# Nanobody design against a Psychrobacter hydrolase

The target is ADP-ribosyl-(dinitrogen reductase) hydrolase from Psychrobacter.

Target sequence: MIDEHPITKKLVISEKIADKLKLKPGHQVSKTEIAQCFGNNNNTFLIDKRDRHASTPPTKWFVGETDAGRLIKVCFIEYKGLFYIRTAYEANETEIRIFNRNS

Starting nanobody, numbered sequentially along the chain: QVQLQESGGGLVQAGGSLRLSCAVSGIPASSHDMYWYRQAPGKQRELVAIIIPSGKTNYADSAKGRFTISRDNTKNTVYLQMDNLKPEDTAVYYCNADVDYDDYWGQGTQVTVSS

This is the structural model for those sequences.
Amino acid sequence: MIDEHPITKKLVISEKIADKLKLKPGHQVSKTEIAQCFGNNNNTFLIDKRDRHASTPPTKWFVGETDAGRLIKVCFIEYKGLFYIRTAYEANETEIRIFNRNS
Amino acid sequence: QVQLQESGGGLVQAGGSLRLSCAVSGIPASSHDMYWYRQAPGKQRELVAIIIPSGKTNYADSAKGRFTISRDNTKNTVYLQMDNLKPEDTAVYYCNADVDYDDYWGQGTQVTVSS
Repeated sequence: MIDEHPITKKLVISEKIADKLKLKPGHQVSKTEIAQCFGNNNNTFLIDKRDRHASTPPTKWFVGETDAGRLIKVCFIEYKGLFYIRTAYEANETEIRIFNRNS
Repeated sequence: QVQLQESGGGLVQAGGSLRLSCAVSGIPASSHDMYWYRQAPGKQRELVAIIIPSGKTNYADSAKGRFTISRDNTKNTVYLQMDNLKPEDTAVYYCNADVDYDDYWGQGTQVTVSS
């Protein structure tokens, strides 16, 4: 029996982003893995300064760990209790260090 | 202003080939993810192929082995070479660029494959 992770209900992944997560080289990350990253995280997020706009909720990011131990950089917008996924991919050493240093 | 303009569509017999072009202006095509999508009548738009800045590519299962995405950086143009075309490849084909989480779309070019 497969239980849906409670955070999965809060993830919003558009068809365009789902295509990206399925087919973009280096970006193969499942919705289940993203939910695990949020669930295993201590609600520590950083601001993604590349996507800043005064009127737009800021893009946030973190390095999360899946249940299988993959370290994933997740970029998202948080709005009205939902997480709108912008991208996700395996984090490199630099991203892991930046996240750990600033979290 | 980012603009994408597709060309090269048309009517072709099954087994034939077409090369689609996407002329890109306002951004370097080499710096962004570039996609081909298609939409057949009554169906959802589906991803066909992607090329990323490094030059790496990937394809939907329906396109593997028959279609090739490529990029000419001097012409700022992305191509889709379509070989061994089948009637089920009939669709409007769209070029798409992913620019800092914003999507830009061309107006599409019609490909019609007759049996």

All structures and binding effects described here are predicted, not measured.

## The lysine-rich helix and nearby loops

Step 1 introduces Y35L and T57E, and interaction with the target is predicted to be disfavoured. In the reference, the best design so far and here the starting one, binder Tyr35 lies against target Lys16, while binder Thr57 only grazes target Pro25. The variant has no reliable pose. Losing the aromatic ring may matter, but the mutations cannot be judged separately.

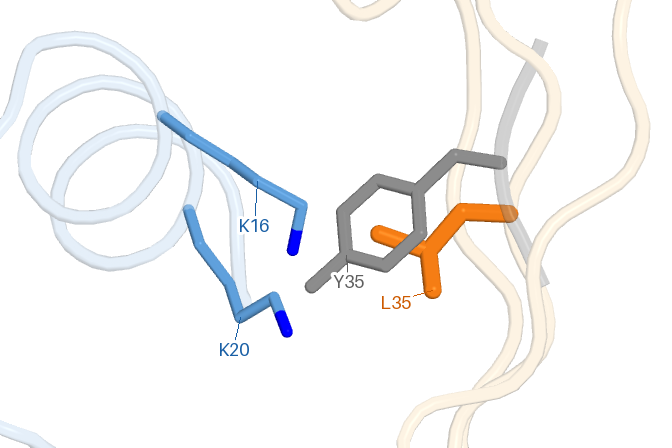
Y35L beside target Lys16 and Lys20, with the old side chain in gray, the new one in orange and target residues in blue. Here and below, any dashes link polar atoms that lie close in one sampled model; the text goes by what most predictions agree on, which may be fewer bonds.

Step 2 tests D103E, which according to the structural model decreases binding. Asp103, in the binder's CDR3, rests on target Lys16 and forms a salt bridge with it. Glutamate keeps the charge but is one carbon longer, so geometry may count too, although the model cannot place this variant with confidence.

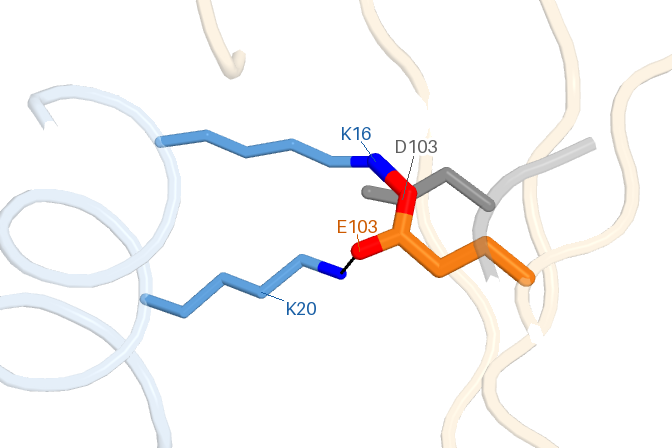
D103E with target Lys16 and Lys20.

Step 3 combines D33Y, I50T and D98N, and the predicted grip on the target loosens sharply. In the reference, binder Asp33 and Ile50 both meet target Lys24, the aspartate through a salt bridge, and binder Asp98 pairs with target Lys20. No dependable pose emerges. Removing these acids and some nonpolar surface together plausibly leaves the lysines poorly matched.

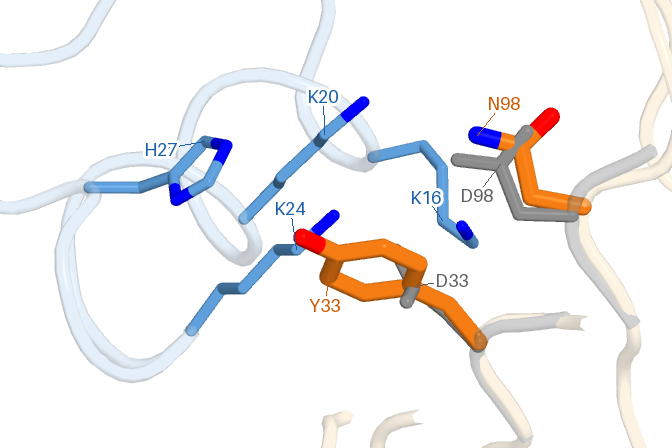
D33Y and D98N laid onto the reference pose, with target Lys16, Lys20, Lys24 and His27.

In step 4, D103G in the binder is expected to lower affinity greatly. Glycine has no side chain to cover target Lys16 or balance its charge, and it makes the backbone more flexible. Either could contribute, but the variant's position on the target is uncertain.

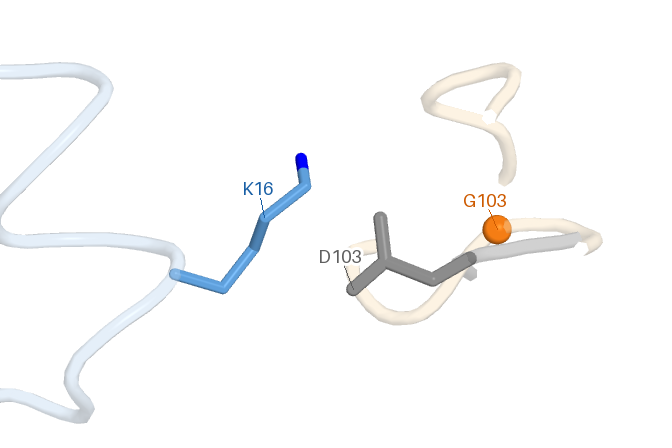
D103G laid onto the reference pose, with target Lys16.

## CDR3 at the Arg86 patch and CDR2 at Pro25

Step 5 modifies the binder through P28I, A29V and Y101F, and its predicted affinity falls. Binder Pro28 and Ala29, in CDR1, make no lasting contact. Binder Tyr101 hydrogen-bonds to target Asp48 and Arg50, sits against Thr59 and Arg86, and makes a backbone hydrogen bond to Arg86. Phenylalanine lacks the polar hydroxyl, a possible cause, but there is no trustworthy pose and the CDR1 mutations may share responsibility.

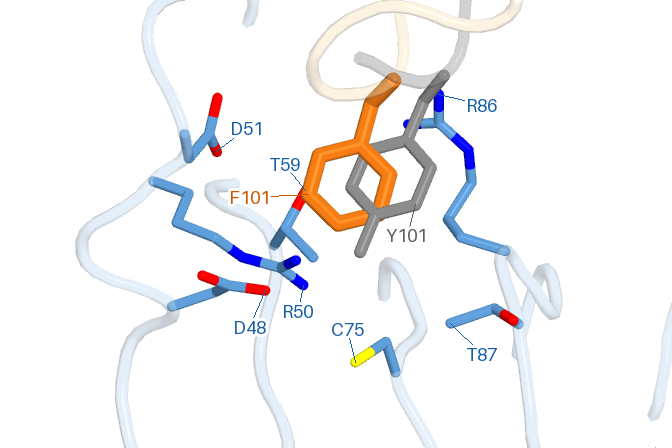
Y101F among target Asp48, Arg50, Thr59 and Arg86.

Carrying K56Q and D100E in step 6, the binder is predicted to attach more firmly. Binder Gln56 leans on target Pro25 as the lysine did. Binder Asp100 only brushed target Asp51 and Arg86, whereas the longer Glu100 settles against Arg52. Both mutations may suit a surface rich in basic residues, one by removing a positive charge and the other by extending an acid, though neither is tested alone. This variant becomes the reference.

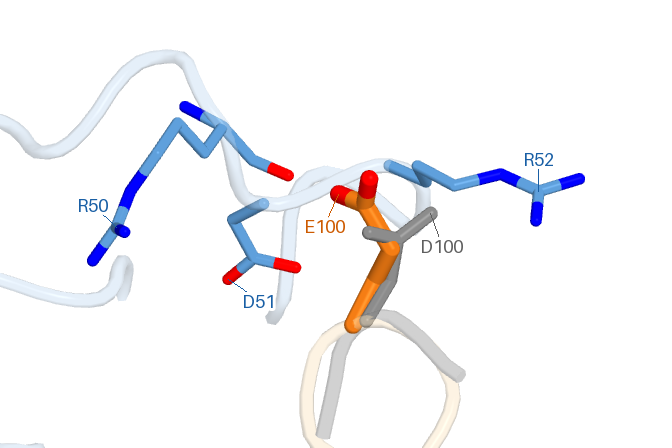
D100E with target Arg50, Asp51 and Arg52.

With Y101W in step 7, interaction with the target is predicted to be about the same. Binder Trp101 keeps contact with target Asp51 and Arg86 and reaches Thr87, but loses the tyrosine's hydrogen bonds and its contact with Thr59. The broader ring may make up for those losses. The reference keeps Tyr101.

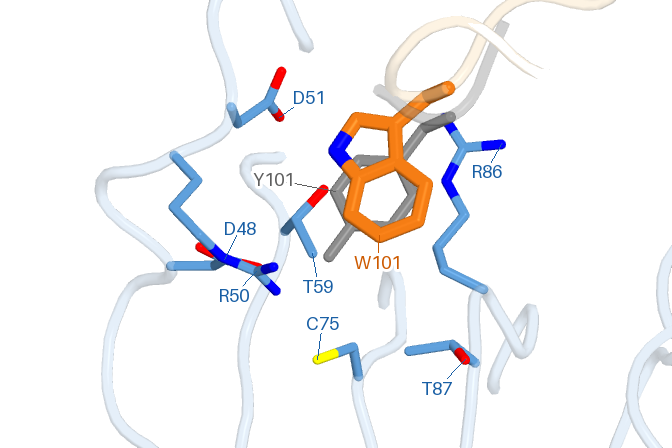
Y101W among target Asp48, Arg50, Asp51, Thr59, Arg86 and Thr87.

## Around Lys16 and Lys24

Step 8 pairs Y35K with N96R, which according to the model greatly decreases binding. Binder Tyr35 lies against target Lys16, and binder Asn96 hydrogen-bonds to that same lysine. The variant cannot be placed reliably, but putting positive side chains beside a lysine is likely to cause repulsion.

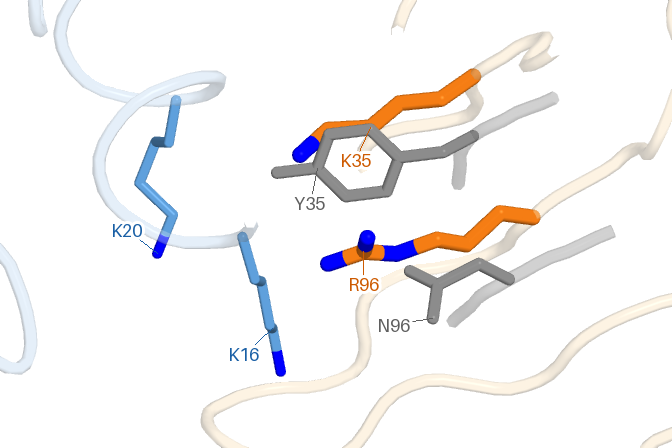
N96R and Y35K with target Lys16 and Lys20.

Step 9 tests D33S, and the modelled grip loosens markedly. Serine is too short and too weakly polar to reproduce the charge pairing between binder Asp33 and target Lys24, and no convincing pose is found. As a lone mutation, it suggests that this CDR1 acid is an anchor.

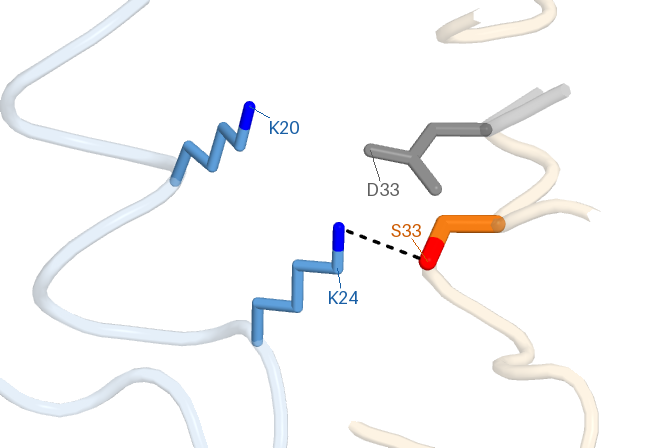
D33S with target Lys20 and Lys24.

In step 10, Y59H, D102T and D103P together are expected to lower affinity. Binder His59 skims target Leu23, as the tyrosine did. Binder Thr102 retains only a faint contact with target His53, to which Asp102 was hydrogen-bonded, and binder Pro103 loses hold of target Lys16. Binder Asp98 switches its salt bridge from target Lys20 to Lys16, while binder Tyr37 loses its hydrogen bond and packing with target Asp19. The switch appears not to cover the combined losses.

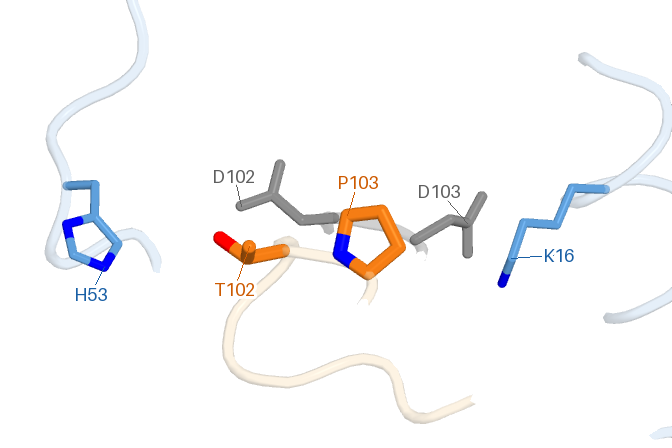
D102T and D103P with target Lys16 and His53.

Step 11 modifies the binder through D103M, and its computed affinity falls steeply. Methionine could in principle lie along the carbon chain of target Lys16, but it cannot replace the salt bridge. With no reliable pose to inspect, the lost charge is the likeliest explanation.

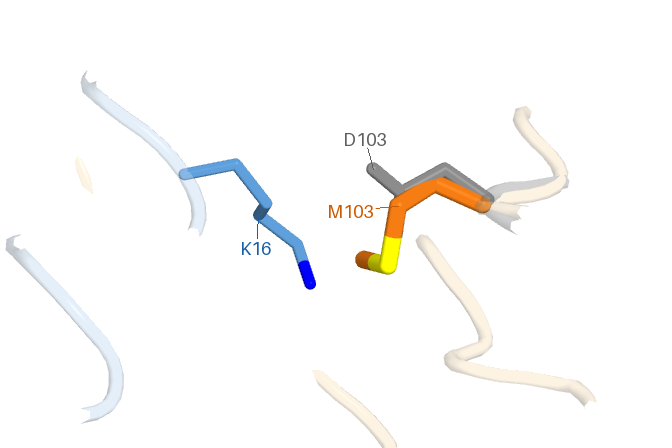
D103M laid onto the reference pose, with target Lys16.

Carrying D33Y, Y35W and D102S in step 12, the binder is predicted to attach much less firmly. The mutations remove the acid facing target Lys24, enlarge the ring beside target Lys16 and shorten the side chain bonded to target His53. The new contacts are unresolved. Losing binder Asp33 could be enough, as step 9 suggests, but the other mutations may add to the cost.

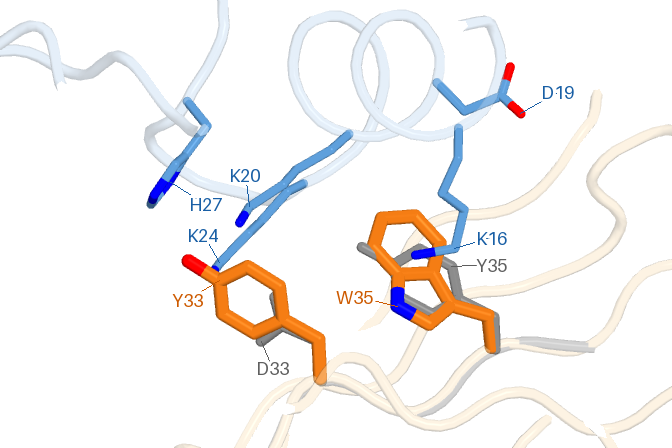
D33Y and Y35W laid onto the reference pose, with target Lys16, Asp19, Lys20, Lys24 and His27.

## CDR2 against the Lys24 and Pro25 loop

With Q56F in step 13, interaction with the target is predicted to be essentially unaffected. Binder Phe56 rests on target Pro25, just as glutamine and lysine do. This contact seems to accept quite different side chains, with no evident reward for an aromatic ring. Gln56 stays in the reference.

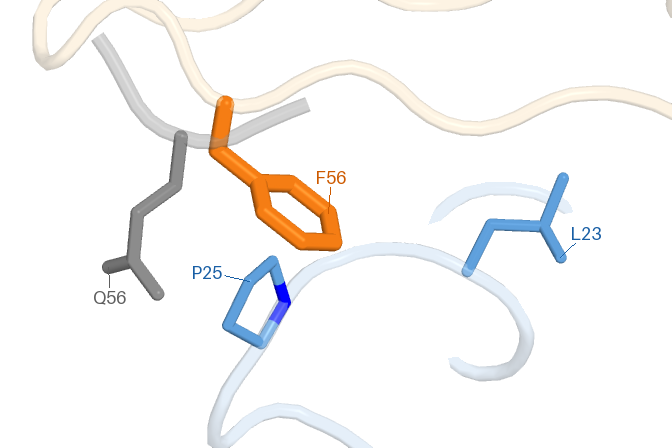
Q56F with target Leu23 and Pro25.

Step 14 tests I50A, which according to the model decreases binding substantially. Binder Ile50 presses against target Lys24, whose long carbon chain suits a nonpolar partner. Alanine probably leaves a gap there or gives less support to neighbouring binder residues, though the variant has no well-defined pose to show which.

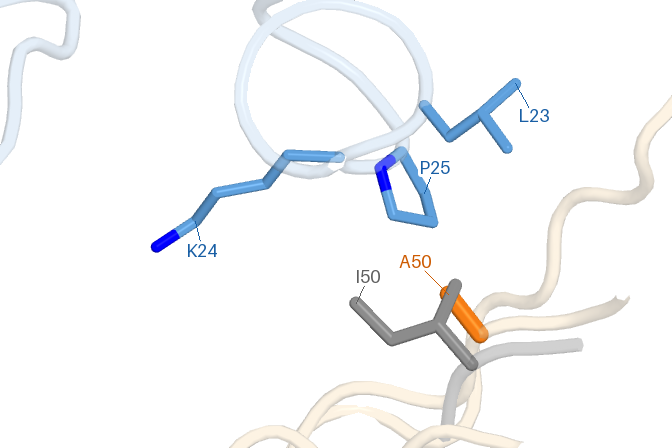
I50A with target Leu23, Lys24 and Pro25.

## CDR3 between the helix and the Arg86 patch

Step 15 tries D103E again, now alongside Gln56 and Glu100, and the predicted grip loosens. Binder Glu103 keeps the salt bridge to target Lys16 and adds one to Lys20. Binder Tyr35 also gains contact with target Lys20, and binder Tyr101 with target Cys75. However, binder Tyr37 loses its hydrogen bond and packing with target Asp19. The longer acid may shift the binder on the helix, at a cost that the new contacts do not repay.

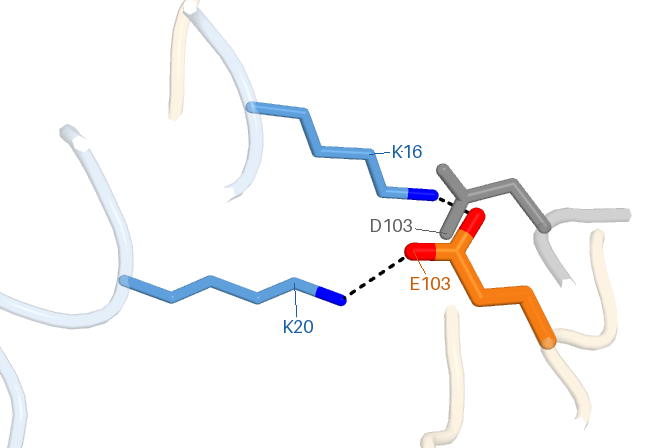
D103E with target Lys16 and Lys20.

In step 16, T57I, Y101W and D102E together are expected to raise affinity. Binder Ile57 remains at the fringe of target Pro25, and binder Glu102 gives up the aspartate's contact with target His53. Binder Trp101 now hydrogen-bonds to His53 and lies against target His53, Thr59, Cys75, Arg86 and Thr87. It keeps the backbone bond to Arg86 but loses the tyrosine's contacts with Asp48, Arg50 and Asp51. Since Y101W alone changes little in step 7, the gain seems to need one or both of the other mutations, perhaps because freeing His53 lets the ring settle differently. The variant becomes the reference.

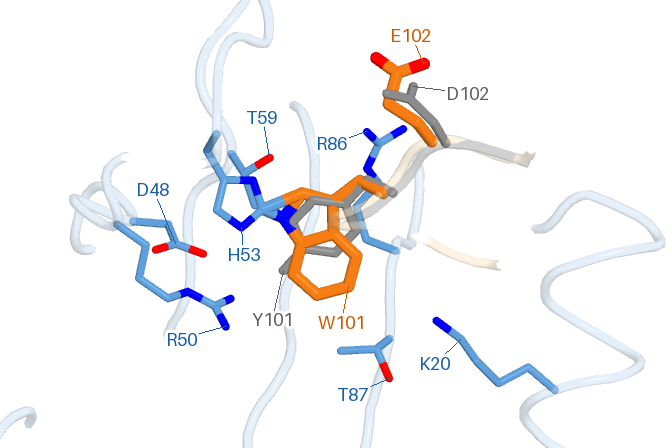
Y101W and D102E with target Asp48, Arg50, His53, Thr59, Arg86 and Thr87.

Step 17 modifies the binder through D98E, and its predicted affinity rises. Binder Glu98 preserves the salt bridge to target Lys20, and binder Trp101 gains a hydrogen bond to target Asp48. The extra reach may let CDR3 hold the lysine while seating the tryptophan better. The mutation is carried forward.

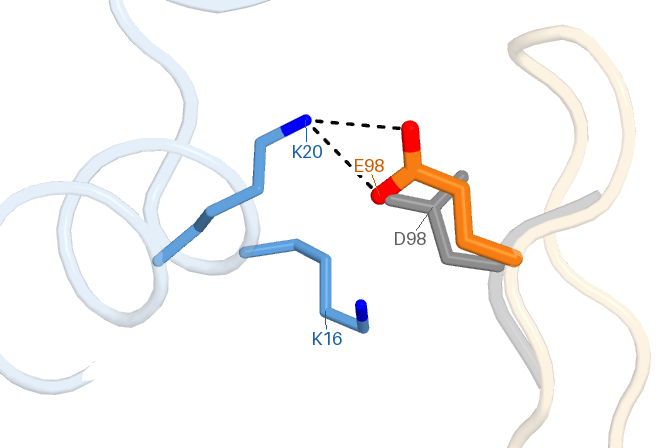
D98E with target Lys16 and Lys20.

## What the target wants from a binder

The best design comes from step 17 and carries K56Q, T57I, D98E, D100E, Y101W and D102E. It is predicted to bind far better than the starting nanobody, with moderate confidence in the modelled interface.

Final sequence: QVQLQESGGGLVQAGGSLRLSCAVSGIPASSHDMYWYRQAPGKQRELVAIIIPSGQINYADSAKGRFTISRDNTKNTVYLQMDNLKPEDTAVYYCNAEVEWEDYWGQGTQVTVSS

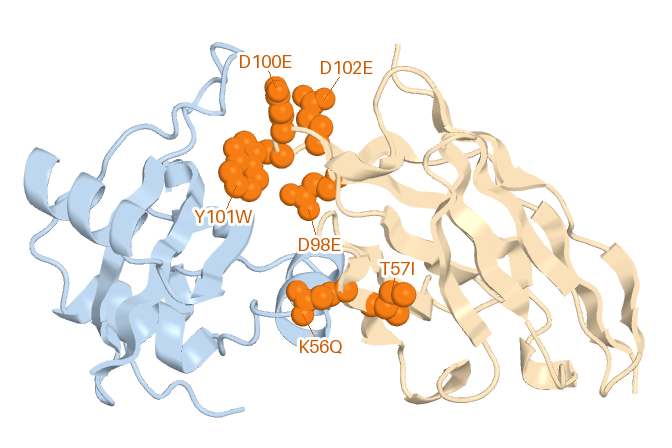
The whole final complex, with the target in pale blue, the binder in pale orange and side chains that differ from the start as orange spheres.

The predictions favour acids facing the target's lysines: binder Asp33 for Lys24, Glu98 for Lys20 and Asp103 for Lys16. Length matters as well as charge, since glutamate is preferred at 98 and aspartate at 103.

They also favour a bulky nonpolar side chain at binder position 50, where isoleucine meets target Lys24. Binder position 101 suits an aromatic ring able to hydrogen-bond in the patch around target Asp48 and Arg86, with tryptophan coming out ahead only alongside other mutations. Binder position 56 is more tolerant.

Other binder residues support the modelled interface without having been varied alone. Asn96 and Trp105 meet target Lys16, Tyr37 bonds to target Asp19, and Leu47, Ile52 and Asn58 cover the stretch from target Asp19 to Pro25.

The predictions argue against removing the acids at 33 or 103, shrinking Ile50 or placing positive charges beside target Lys16. They also caution against gaining a salt bridge at the expense of the binder's Tyr37 contact with target Asp19.